# Mutating a helical minibinder against L-ribulose-5-phosphate 4-epimerase

The target was bacterial L-ribulose-5-phosphate 4-epimerase: MLESLKEEVFQANLELKRQNVVIYTWGNVSGITEDRKYMVIKPSGIAYEKMKAEDMVVVELETGKVADGKWNPSSDTETHLVLYRHFPTLRGVVHTHSTYAVSFAQAGKAIKALGTTHADYFYGDIPCTRALREEEVKEAYERNTGNVIVECIEELKLDPLAVPGIIVKNHGPFAYGNSPAKAVENAVVLEKAAEMAFRTLLLNPNASMEQYILDKHYFRKHGKNAYYGQKSQ

The starting design was a 75-residue minibinder: MTLDEYLAEKAERKQALAAKVLEAHDEAERRLEAGEDGDEARAGIRALTAEVEEFVEEHREGYAERQREYLESRR

In silico complex, binder last:
């Protein structure tokens, strides 16, 4: 069932590992069908070097029920489902525990747009959510994590493809895109931007970037081919 | 208008705006190479910053409204 999307999501999960943003098995990538009825996601706890495309788990978007697969889906499945339900332009979602992104999440600080590497991928700061409330941790933790992400994006009125990443306070990053591969690319660059921001703020805690630099780099990368469903260059 | 139609329209405007931004930067570079004062050479960039801010704010509001309408239609 969904062999082509399973292969795509499988390859995206392997790329996430190859880019060194995964601790043990603590990273996951999902994709969604064109009709948005099914999400395909990494199985829980399988070693990357033993994982195969047929190990990907198919989950019904609206119900959260497993439609195909022998394995339990990622423990983050409900968070991914919430994002796809709320943001119809998303076609890939990534979660990791990468070091610098997590450090900003633990600090409760957005990753400031301080340089052109950041500007090429994110039109502005990468936001940090509020902390989950006690009741949100006690029940439906993964769903409520997704709800807090949605809340943050909506409060800031962000287009999630213009700022395709967020950090959850005290937890870690989520990245998204118009494909699983693009979401992984955004997750990798989010981590690199976090590392650069961390080092920059040690050198100059008041560092900033002029708006016209952000505009130049972002629009150069995303303006010419920014039509919905096309790659930008 | 649907979310998809809205996004297609905004993509076209974004593409046109990007061409203006890149040309303004190219023009500033030519004027600086010609020895003009830096503030004067970059005046076109400053003017487009306001236009970009306006587009971005319009898109934030428009995207939020279209996404909310999309979710309401799915209940």
């Amino acid at each position: 069932m969904l062999e082509s999307l399973k292969e795509e999501v499988f390859q995206a999960n392997l790329e996430l590992k190859r880019q060194n943003v995964v601790i043990y098995t603590w990273g996951n990538v999902s994709g969604i069908t064109e009709d948005r009825k099914y999400m395909v996601i990494k199985p829980s706890g399988i070693a990357y070097e033993k994982m195969k495309a047929e190990d990907m788990v198919v989950v019904e978007l609206e119900t959260g029920k497993v439609a195909d697969g022998k394995w339990n889906p990622s423990s983050d499945t409900e968070t991914h489902l919430v994002l796809y339900r709320h943001f119809p332009t998303l076609r890939g979602v990534v979660h990791t525990h990468s070091t610098y992104a997590v450090s900003f999440a633990q600090a409760g600080k957005a990753i400031k747009a301080l340089g052109t590497t950041h500007a090429d991928y994110f039109y502005g700061d990468i936001p940090c959510t509020r902390a989950l409330r006690e009741e949100e941790v006690k029940e439906a933790y993964e769903r409520n994590t997704g709800n807090v992400i949605v809340e943050c994006i909506e409060e800031l009125k962000l287009d999630p493809l213009a700022v395709p990443g967020i950090i959850v306070k005290n937890h870690g990053p989520f990245a998204y895109g118009n494909s699983p591969a693009k979401a992984v690319e955004n997750a990798v660059v989010l981590e690199k931007a976090a590392e650069m921001a961390f080092r920059t703020l040690l050198l100059n805690p008041n560092a900033s970037m002029e708006q016209y630099i952000l505009d130049k780099h972002y629009f150069r990368k995303h303006g010419k081919n920014a039509y919905y469903g096309q790659k930008s260059q | 208008m649907t979310l998809d139609e809205y996004l297609a329209e905004k993509a076209e405007r974004k593409q046109a705006l990007a061409a203006k931004v890149l040309e303004a930067h190219d023009e500033a570079e030519r004027r600086l190479e010609a020895g003009e004062d830096g503030d004067e050479a970059r005046a076109g960039i400053r003017a487009l910053t306001a236009e970009v801010e306006e587009f971005v704010e319009e898109h934030r509001e428009g995207y939020a409204e279209r996404q909310r309408e999309y979710l309401e239609s799915r209940r």

The site on the target ran from a helical stretch bearing Tyr212, Asp215, Lys216, Tyr218 and Phe219, past Tyr123 and the loop from Lys157 to Ala162, to His86, Phe87 and Pro88. The binder laid two helices across this mixture of aromatic and charged side chains.

All structures and binding outcomes described here came from computation, not from experiment. Each variant was made from, and compared with, the best design so far, called the incumbent. Mutated residues always belong to the binder.

## Val21 to Phe

Val21, in the first helix, only grazed target Asp215 and Lys216. Its mutation to Phe was predicted to impair binding. The variant could not be placed reliably on the target, so crowding by the larger ring was only a possible explanation.

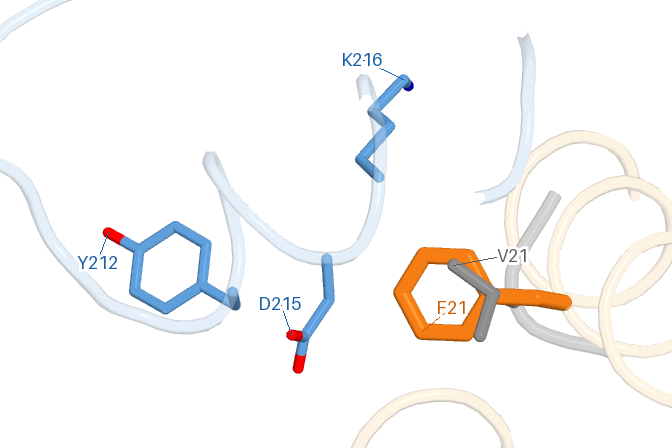
Val21 to Phe beside target Tyr212, Asp215 and Lys216, with the old side chain gray, the new one orange and target residues blue. In every panel, a dashed line is a polar contact in that particular model; a bond that most other predictions lack is treated as absent in the text.

## Arg60 to Glu, Glu61 to Gln and Leu71 to Arg

In the second helix, Arg60 and Glu61 lay against target Lys157, with Glu61 forming a salt bridge, while Leu71 touched target His86. Mutating them to Glu, Gln and Arg, respectively, was predicted to destabilize the complex severely. No dependable binding mode emerged. Each mutation altered a charge, and their effects could not be separated.

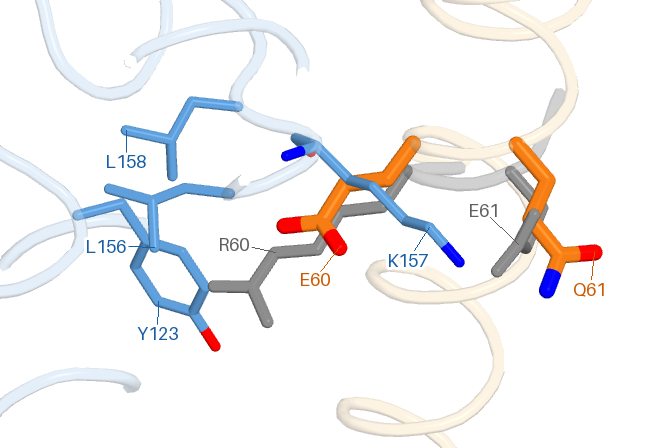
Arg60 to Glu and Glu61 to Gln near target Tyr123, Leu156, Lys157 and Leu158.

## Tyr70 to Asp

Tyr70, late in the second helix, rested on target Pro88. With Asp in its place, predicted binding was greatly reduced, and the binder's position became uncertain. Aromatic rings pack well against proline, and a short, charged side chain probably could not supply that surface.

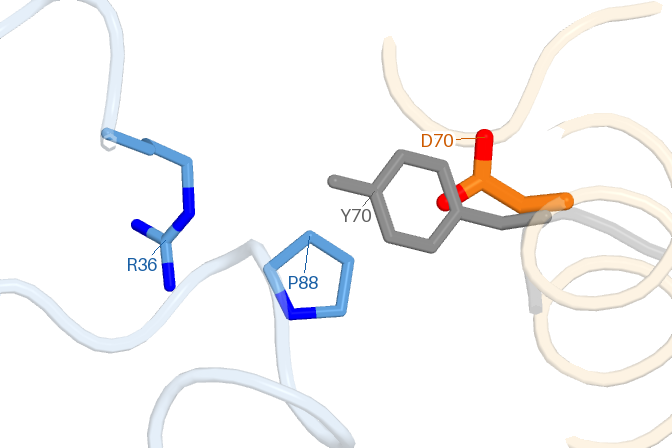
Tyr70 to Asp, laid onto the earlier design's pose, with target Arg36 and Pro88.

## Val56 to Trp

Val56, in the second helix, contacted target Tyr123. Mutation to Trp was predicted to boost binding substantially, and this variant replaced the starting design as the incumbent.

Trp56 kept the packing against target Tyr123, added a hydrogen bond to it, and reached target Ala162, Tyr218 and Phe219. Tryptophan combines a broad nonpolar face with an NH donor. It probably filled space that Val had left open between the target's loops and helix.

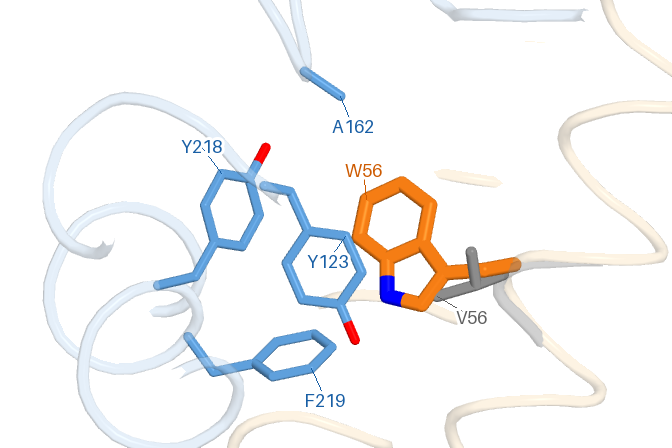
Val56 to Trp among target Tyr123, Ala162, Tyr218 and Phe219.

## Ala18 to Phe, His25 to Asp and Trp56 to Leu

Ala18 sat against target Phe219 and Gly223. His25 touched target Tyr212 and Lys216 and hydrogen-bonded to the Tyr212 backbone, while Trp56 occupied the aromatic cluster around target Tyr123. Introducing Phe, Asp and Leu, respectively, was predicted to be strongly deleterious. The complex could not be modelled with confidence. Crowding at position 18, lost contacts at 25 and a smaller side chain at 56 were all plausible causes.

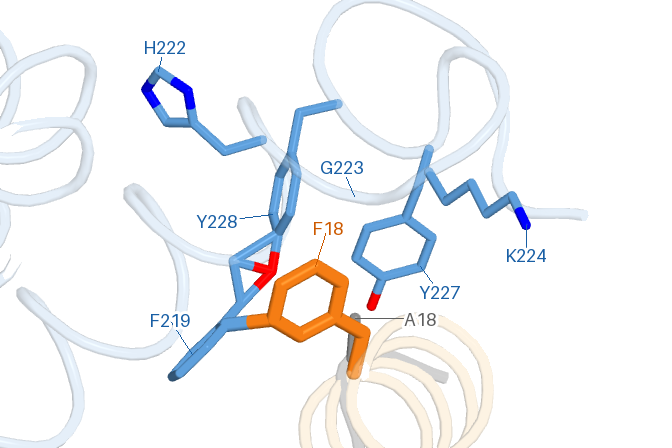
Ala18 to Phe near target Phe219, His222, Gly223 and Tyr228.

## Tyr63 to Pro

Tyr63 lay across target Asp159 and Pro160. Replacing it with Pro was predicted to diminish binding sharply and left no trustworthy model of the interface. Proline lacks the backbone NH needed for helical hydrogen bonding, so it may have distorted the second helix as well as removing the ring.

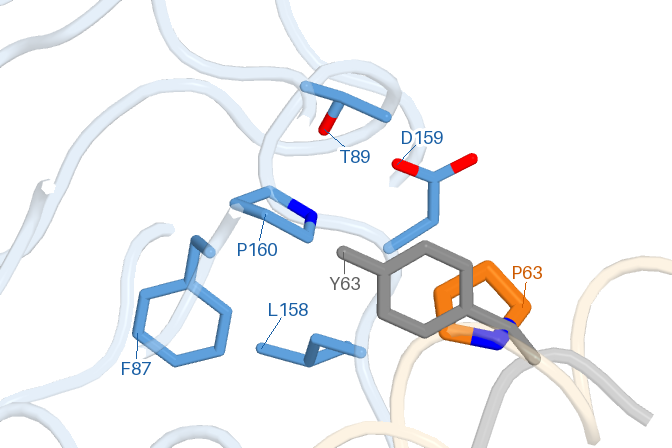
Tyr63 to Pro, superimposed on the earlier design's pose, near target Leu158, Asp159 and Pro160.

## Gln15 to Glu, His25 to Tyr and Trp56 to Val

Gln15 brushed target Gly223 and Ala226, His25 engaged target Tyr212 and Lys216, and Trp56 was hydrogen-bonded to target Tyr123. When they became Glu, Tyr and Val, predicted binding was much reduced, and no reliable arrangement was found. Returning to Val56 undid the earlier favorable mutation and probably contributed, although the other two mutations were not tested separately.

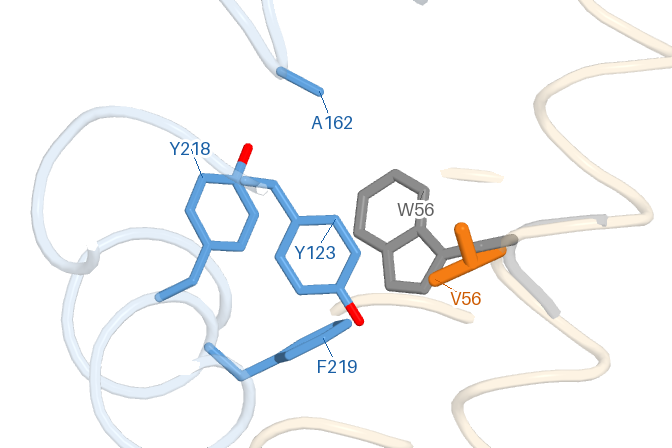
Trp56 to Val among target Tyr123, Ala162, Tyr218 and Phe219.

## Tyr63 to Arg

Tyr63, the ring covering target Asp159 and Pro160, was next mutated to Arg. This was predicted to destabilize the complex, though less than Pro had. Arg63 still touched target Asp159 and hydrogen-bonded to the backbone of target Leu158, but it lost the Pro160 contact. The new polar bond apparently did not repay the loss of ring packing.

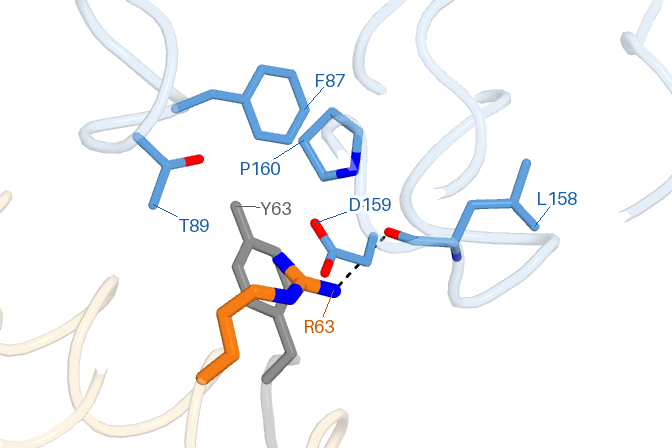
Tyr63 to Arg near target Phe87, Leu158, Asp159 and Pro160.

## His59 to Tyr

His59, in the second helix, touched target Asp159 and formed a hydrogen bond with it. Mutation to Tyr was predicted to be neutral, so the incumbent stayed. Tyr59 made the same kinds of contact, suggesting that either ring could serve the carboxylate. Elsewhere, binder Lys14 lost its hydrogen bond and packing with target Tyr218, at no evident net cost.

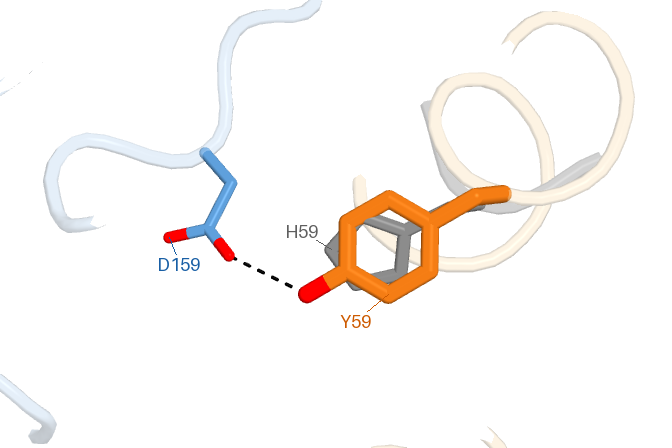
His59 to Tyr beside target Asp159.

## Glu61 to Trp

Glu61, which packed against target Lys157 and paired with its charge, was replaced by Trp. Predicted binding was essentially unchanged, and the mutation was not kept. Trp61 lay against the lysine without a salt bridge. Either the bridge contributed little, as is common for exposed ion pairs, or the ring's packing compensated.

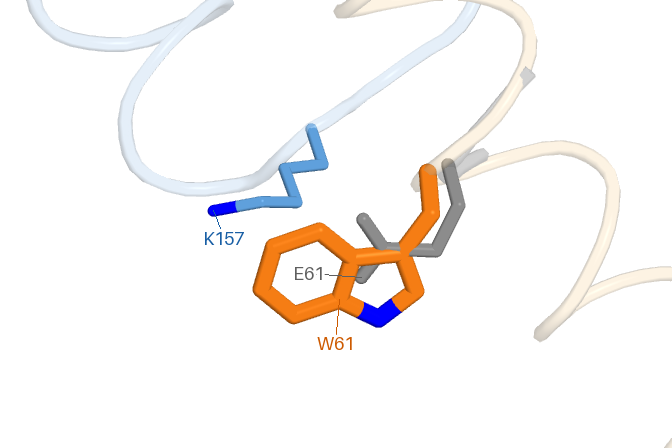
Glu61 to Trp beside target Lys157.

## Tyr70 to Leu

Tyr70, the partner of target Pro88, was this time mutated to Leu. The change was predicted to impair binding severely, and the binder had no well-defined placement. Since a nonpolar replacement had now fared poorly alongside a charged one, the position probably needed the reach or flat ring of Tyr, beyond mere hydrophobicity.

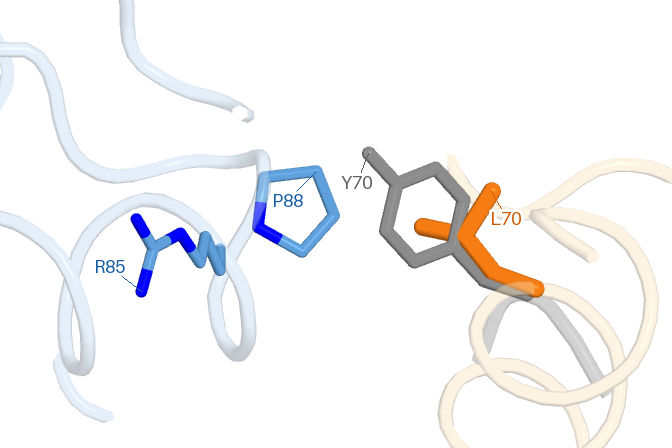
Tyr70 to Leu, laid onto the earlier design's pose, with target Arg85 and Pro88.

## Glu61 to Asp

Shortening Glu61 to Asp altered the reach of the carboxylate paired with target Lys157. The mutation was predicted to be neutral and was not carried forward. Asp61 retained the salt bridge but lost the packing, the converse of Trp61. The position thus appeared to tolerate either way of meeting the lysine.

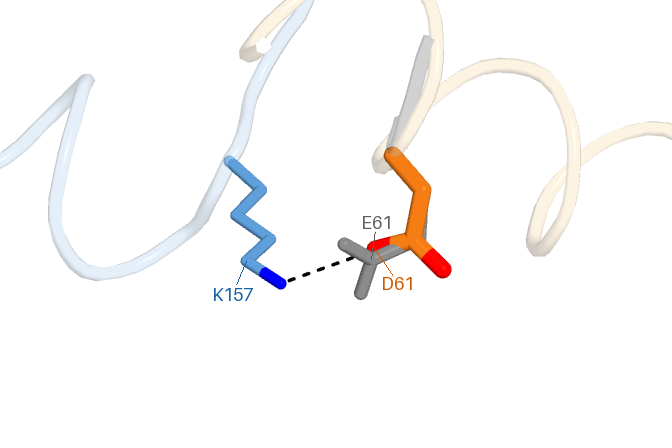
Glu61 to Asp beside target Lys157.

## Gln67 to Asn

Gln67, in the second helix, hydrogen-bonded to the backbone of target His86 and leaned on target Phe87. Mutation to Asn was predicted to improve binding, giving a new incumbent with Trp56 and Asn67. The hydrogen bond survived, while the Phe87 contact disappeared. A shorter amide may lose less freedom on binding, but the contacts alone did not explain the gain.

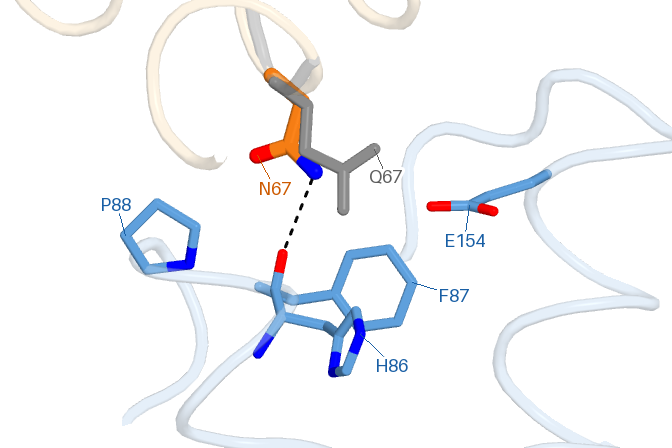
Gln67 to Asn near target His86, Phe87, Pro88 and Glu154.

## Val21 to Trp, Ile45 to Met and Ala64 to Trp

In this incumbent, Val21 contacted target Phe219, Ile45 contacted target Tyr212, and Ala64 just reached target Lys157. Their joint mutation to Trp, Met and Trp was predicted to be highly deleterious.

Trp21 spread over target Tyr212, Asp215, Lys216 and Phe219. Trp64 met target Phe87, Ile153, Glu154 and Lys157 and hydrogen-bonded to the Leu158 backbone. However, Met45 held no steady contact, binder Lys14 and Trp56 lost target Phe219, and binder His25 lost its packing against target Tyr212. The bulky rings may have made their contacts at the expense of the existing fit.

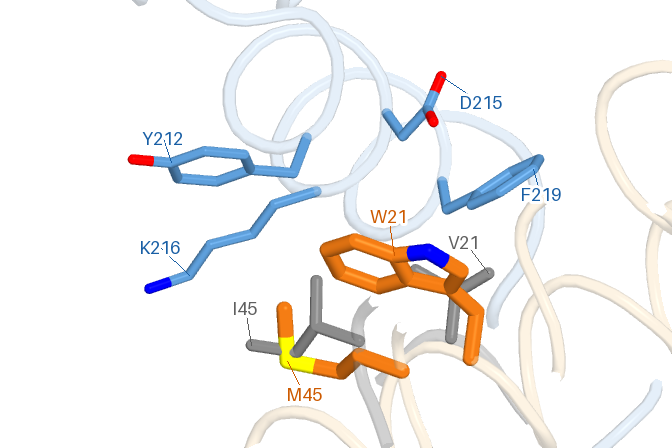
Val21 to Trp and Ile45 to Met near target Tyr212, Asp215, Lys216 and Phe219.

## Ile45 to Val, His59 to Tyr and Leu71 to Val

Along the second helix, Ile45 touched target Tyr212, His59 bonded to target Asp159, and Leu71 touched target His86. Substituting Val, Tyr and Val was predicted to stabilize the complex, and all three mutations joined the incumbent.

Each new residue kept its predecessor's contacts, which left the gain unexplained. Tyr59 alone had been predicted to be neutral in an earlier incumbent, so the smaller valines, or the combination, may have eased the fit.

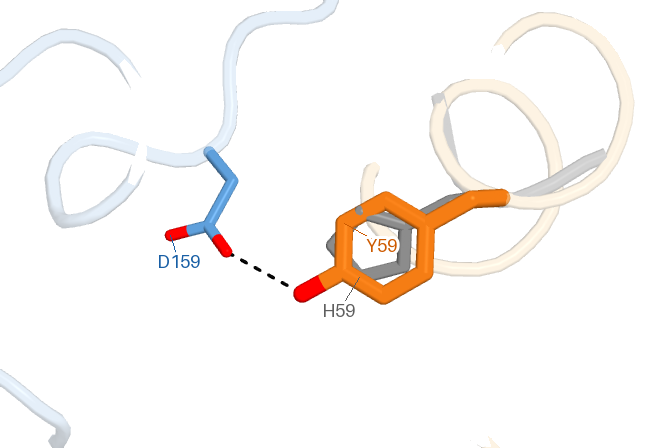
His59 to Tyr, one of the three mutations, beside target Asp159.

## Lys14 to Arg, Ala19 to Val and Arg42 to Phe

Lys14 rested against target Phe219, whereas Ala19 and Arg42 had no persistent partner on the target. With Arg, Val and Phe at these respective positions, predicted binding was about the same, and the incumbent was retained.

Arg14 contacted target Tyr228 instead, while Val19 and Phe42 remained unengaged. Binder Ala11 gained packing against target Tyr227, and binder Gln15 gained a hydrogen bond to the backbone of target Lys224. The first helix seemed to have traded contacts of similar value.

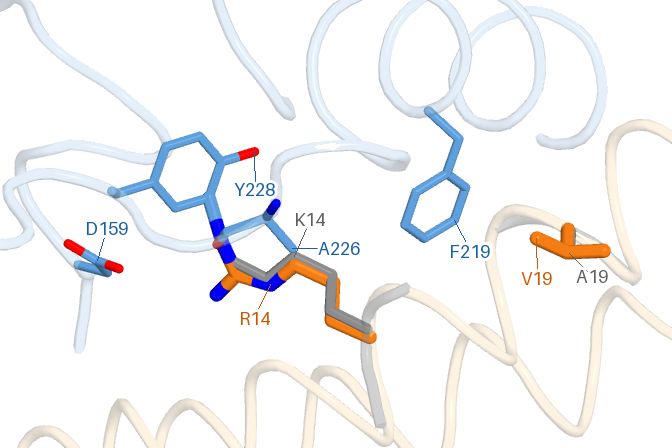
Lys14 to Arg and Ala19 to Val with target Asp159, Phe219, Ala226 and Tyr228.

## Arg42 to Phe

Arg42, a second-helix residue without lasting target contact, was mutated to Phe on its own. This was predicted to be neutral, and the variant was not adopted. Phe42 also found no partner, probably because it lay too far from the target.

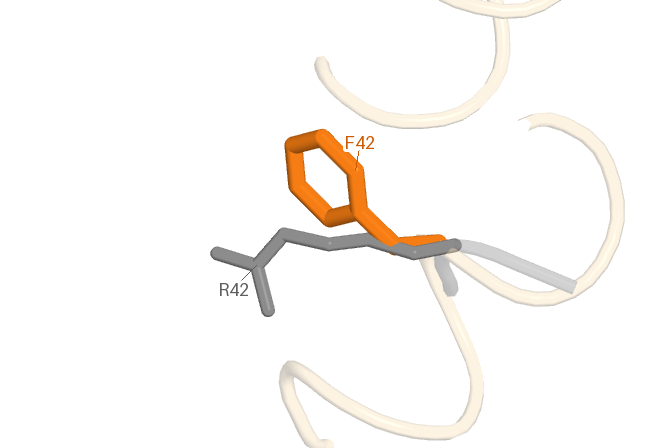
Arg42 to Phe, with no target residue close enough to be drawn.

## The final design and what the target favors

The best design carried Ile45 to Val, Val56 to Trp, His59 to Tyr, Gln67 to Asn and Leu71 to Val. Its predicted binding was greatly improved over the start, and its interface was modelled with confidence.

Its sequence was: MTLDEYLAEKAERKQALAAKVLEAHDEAERRLEAGEDGDEARAGVRALTAEVEEFWEEYREGYAERNREYVESRR

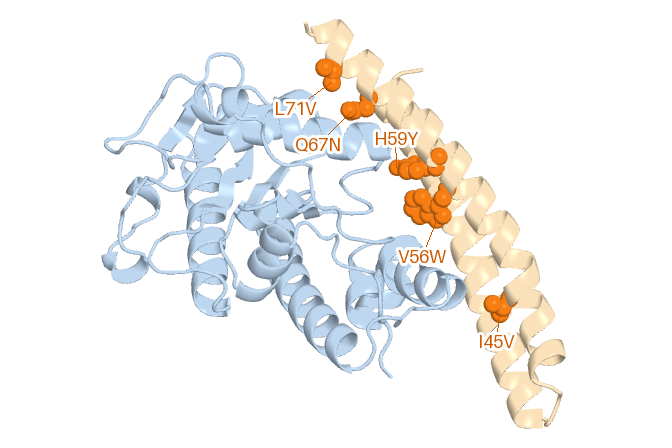
The final complex, with the target pale blue, the binder pale orange and side chains that differ from the start as orange spheres.

The predictions favored an interface carried by aromatic residues on the binder's second helix: Trp56 among target Tyr123, Ala162, Tyr218 and Phe219, Tyr63 over target Pro160, and Tyr70 over target Pro88. They preferred the short amide of Asn67 at the backbone of target His86. Val45 against target Tyr212, Tyr59 against target Asp159 and Val71 against target His86 were favored as a set. Position 61 accepted Glu, Asp or Trp beside target Lys157, and position 42 accepted Arg or Phe.

On the first helix, the best design kept small residues at 18 and 21 against target Phe219, and His25 at target Tyr212, although only position 21 was mutated alone. The predictions argued against replacing Tyr63 or Tyr70, shrinking Trp56, or putting proline inside the second helix. They favored added bulk where room appeared to exist, as at position 56, and disfavored it where established contacts were lost.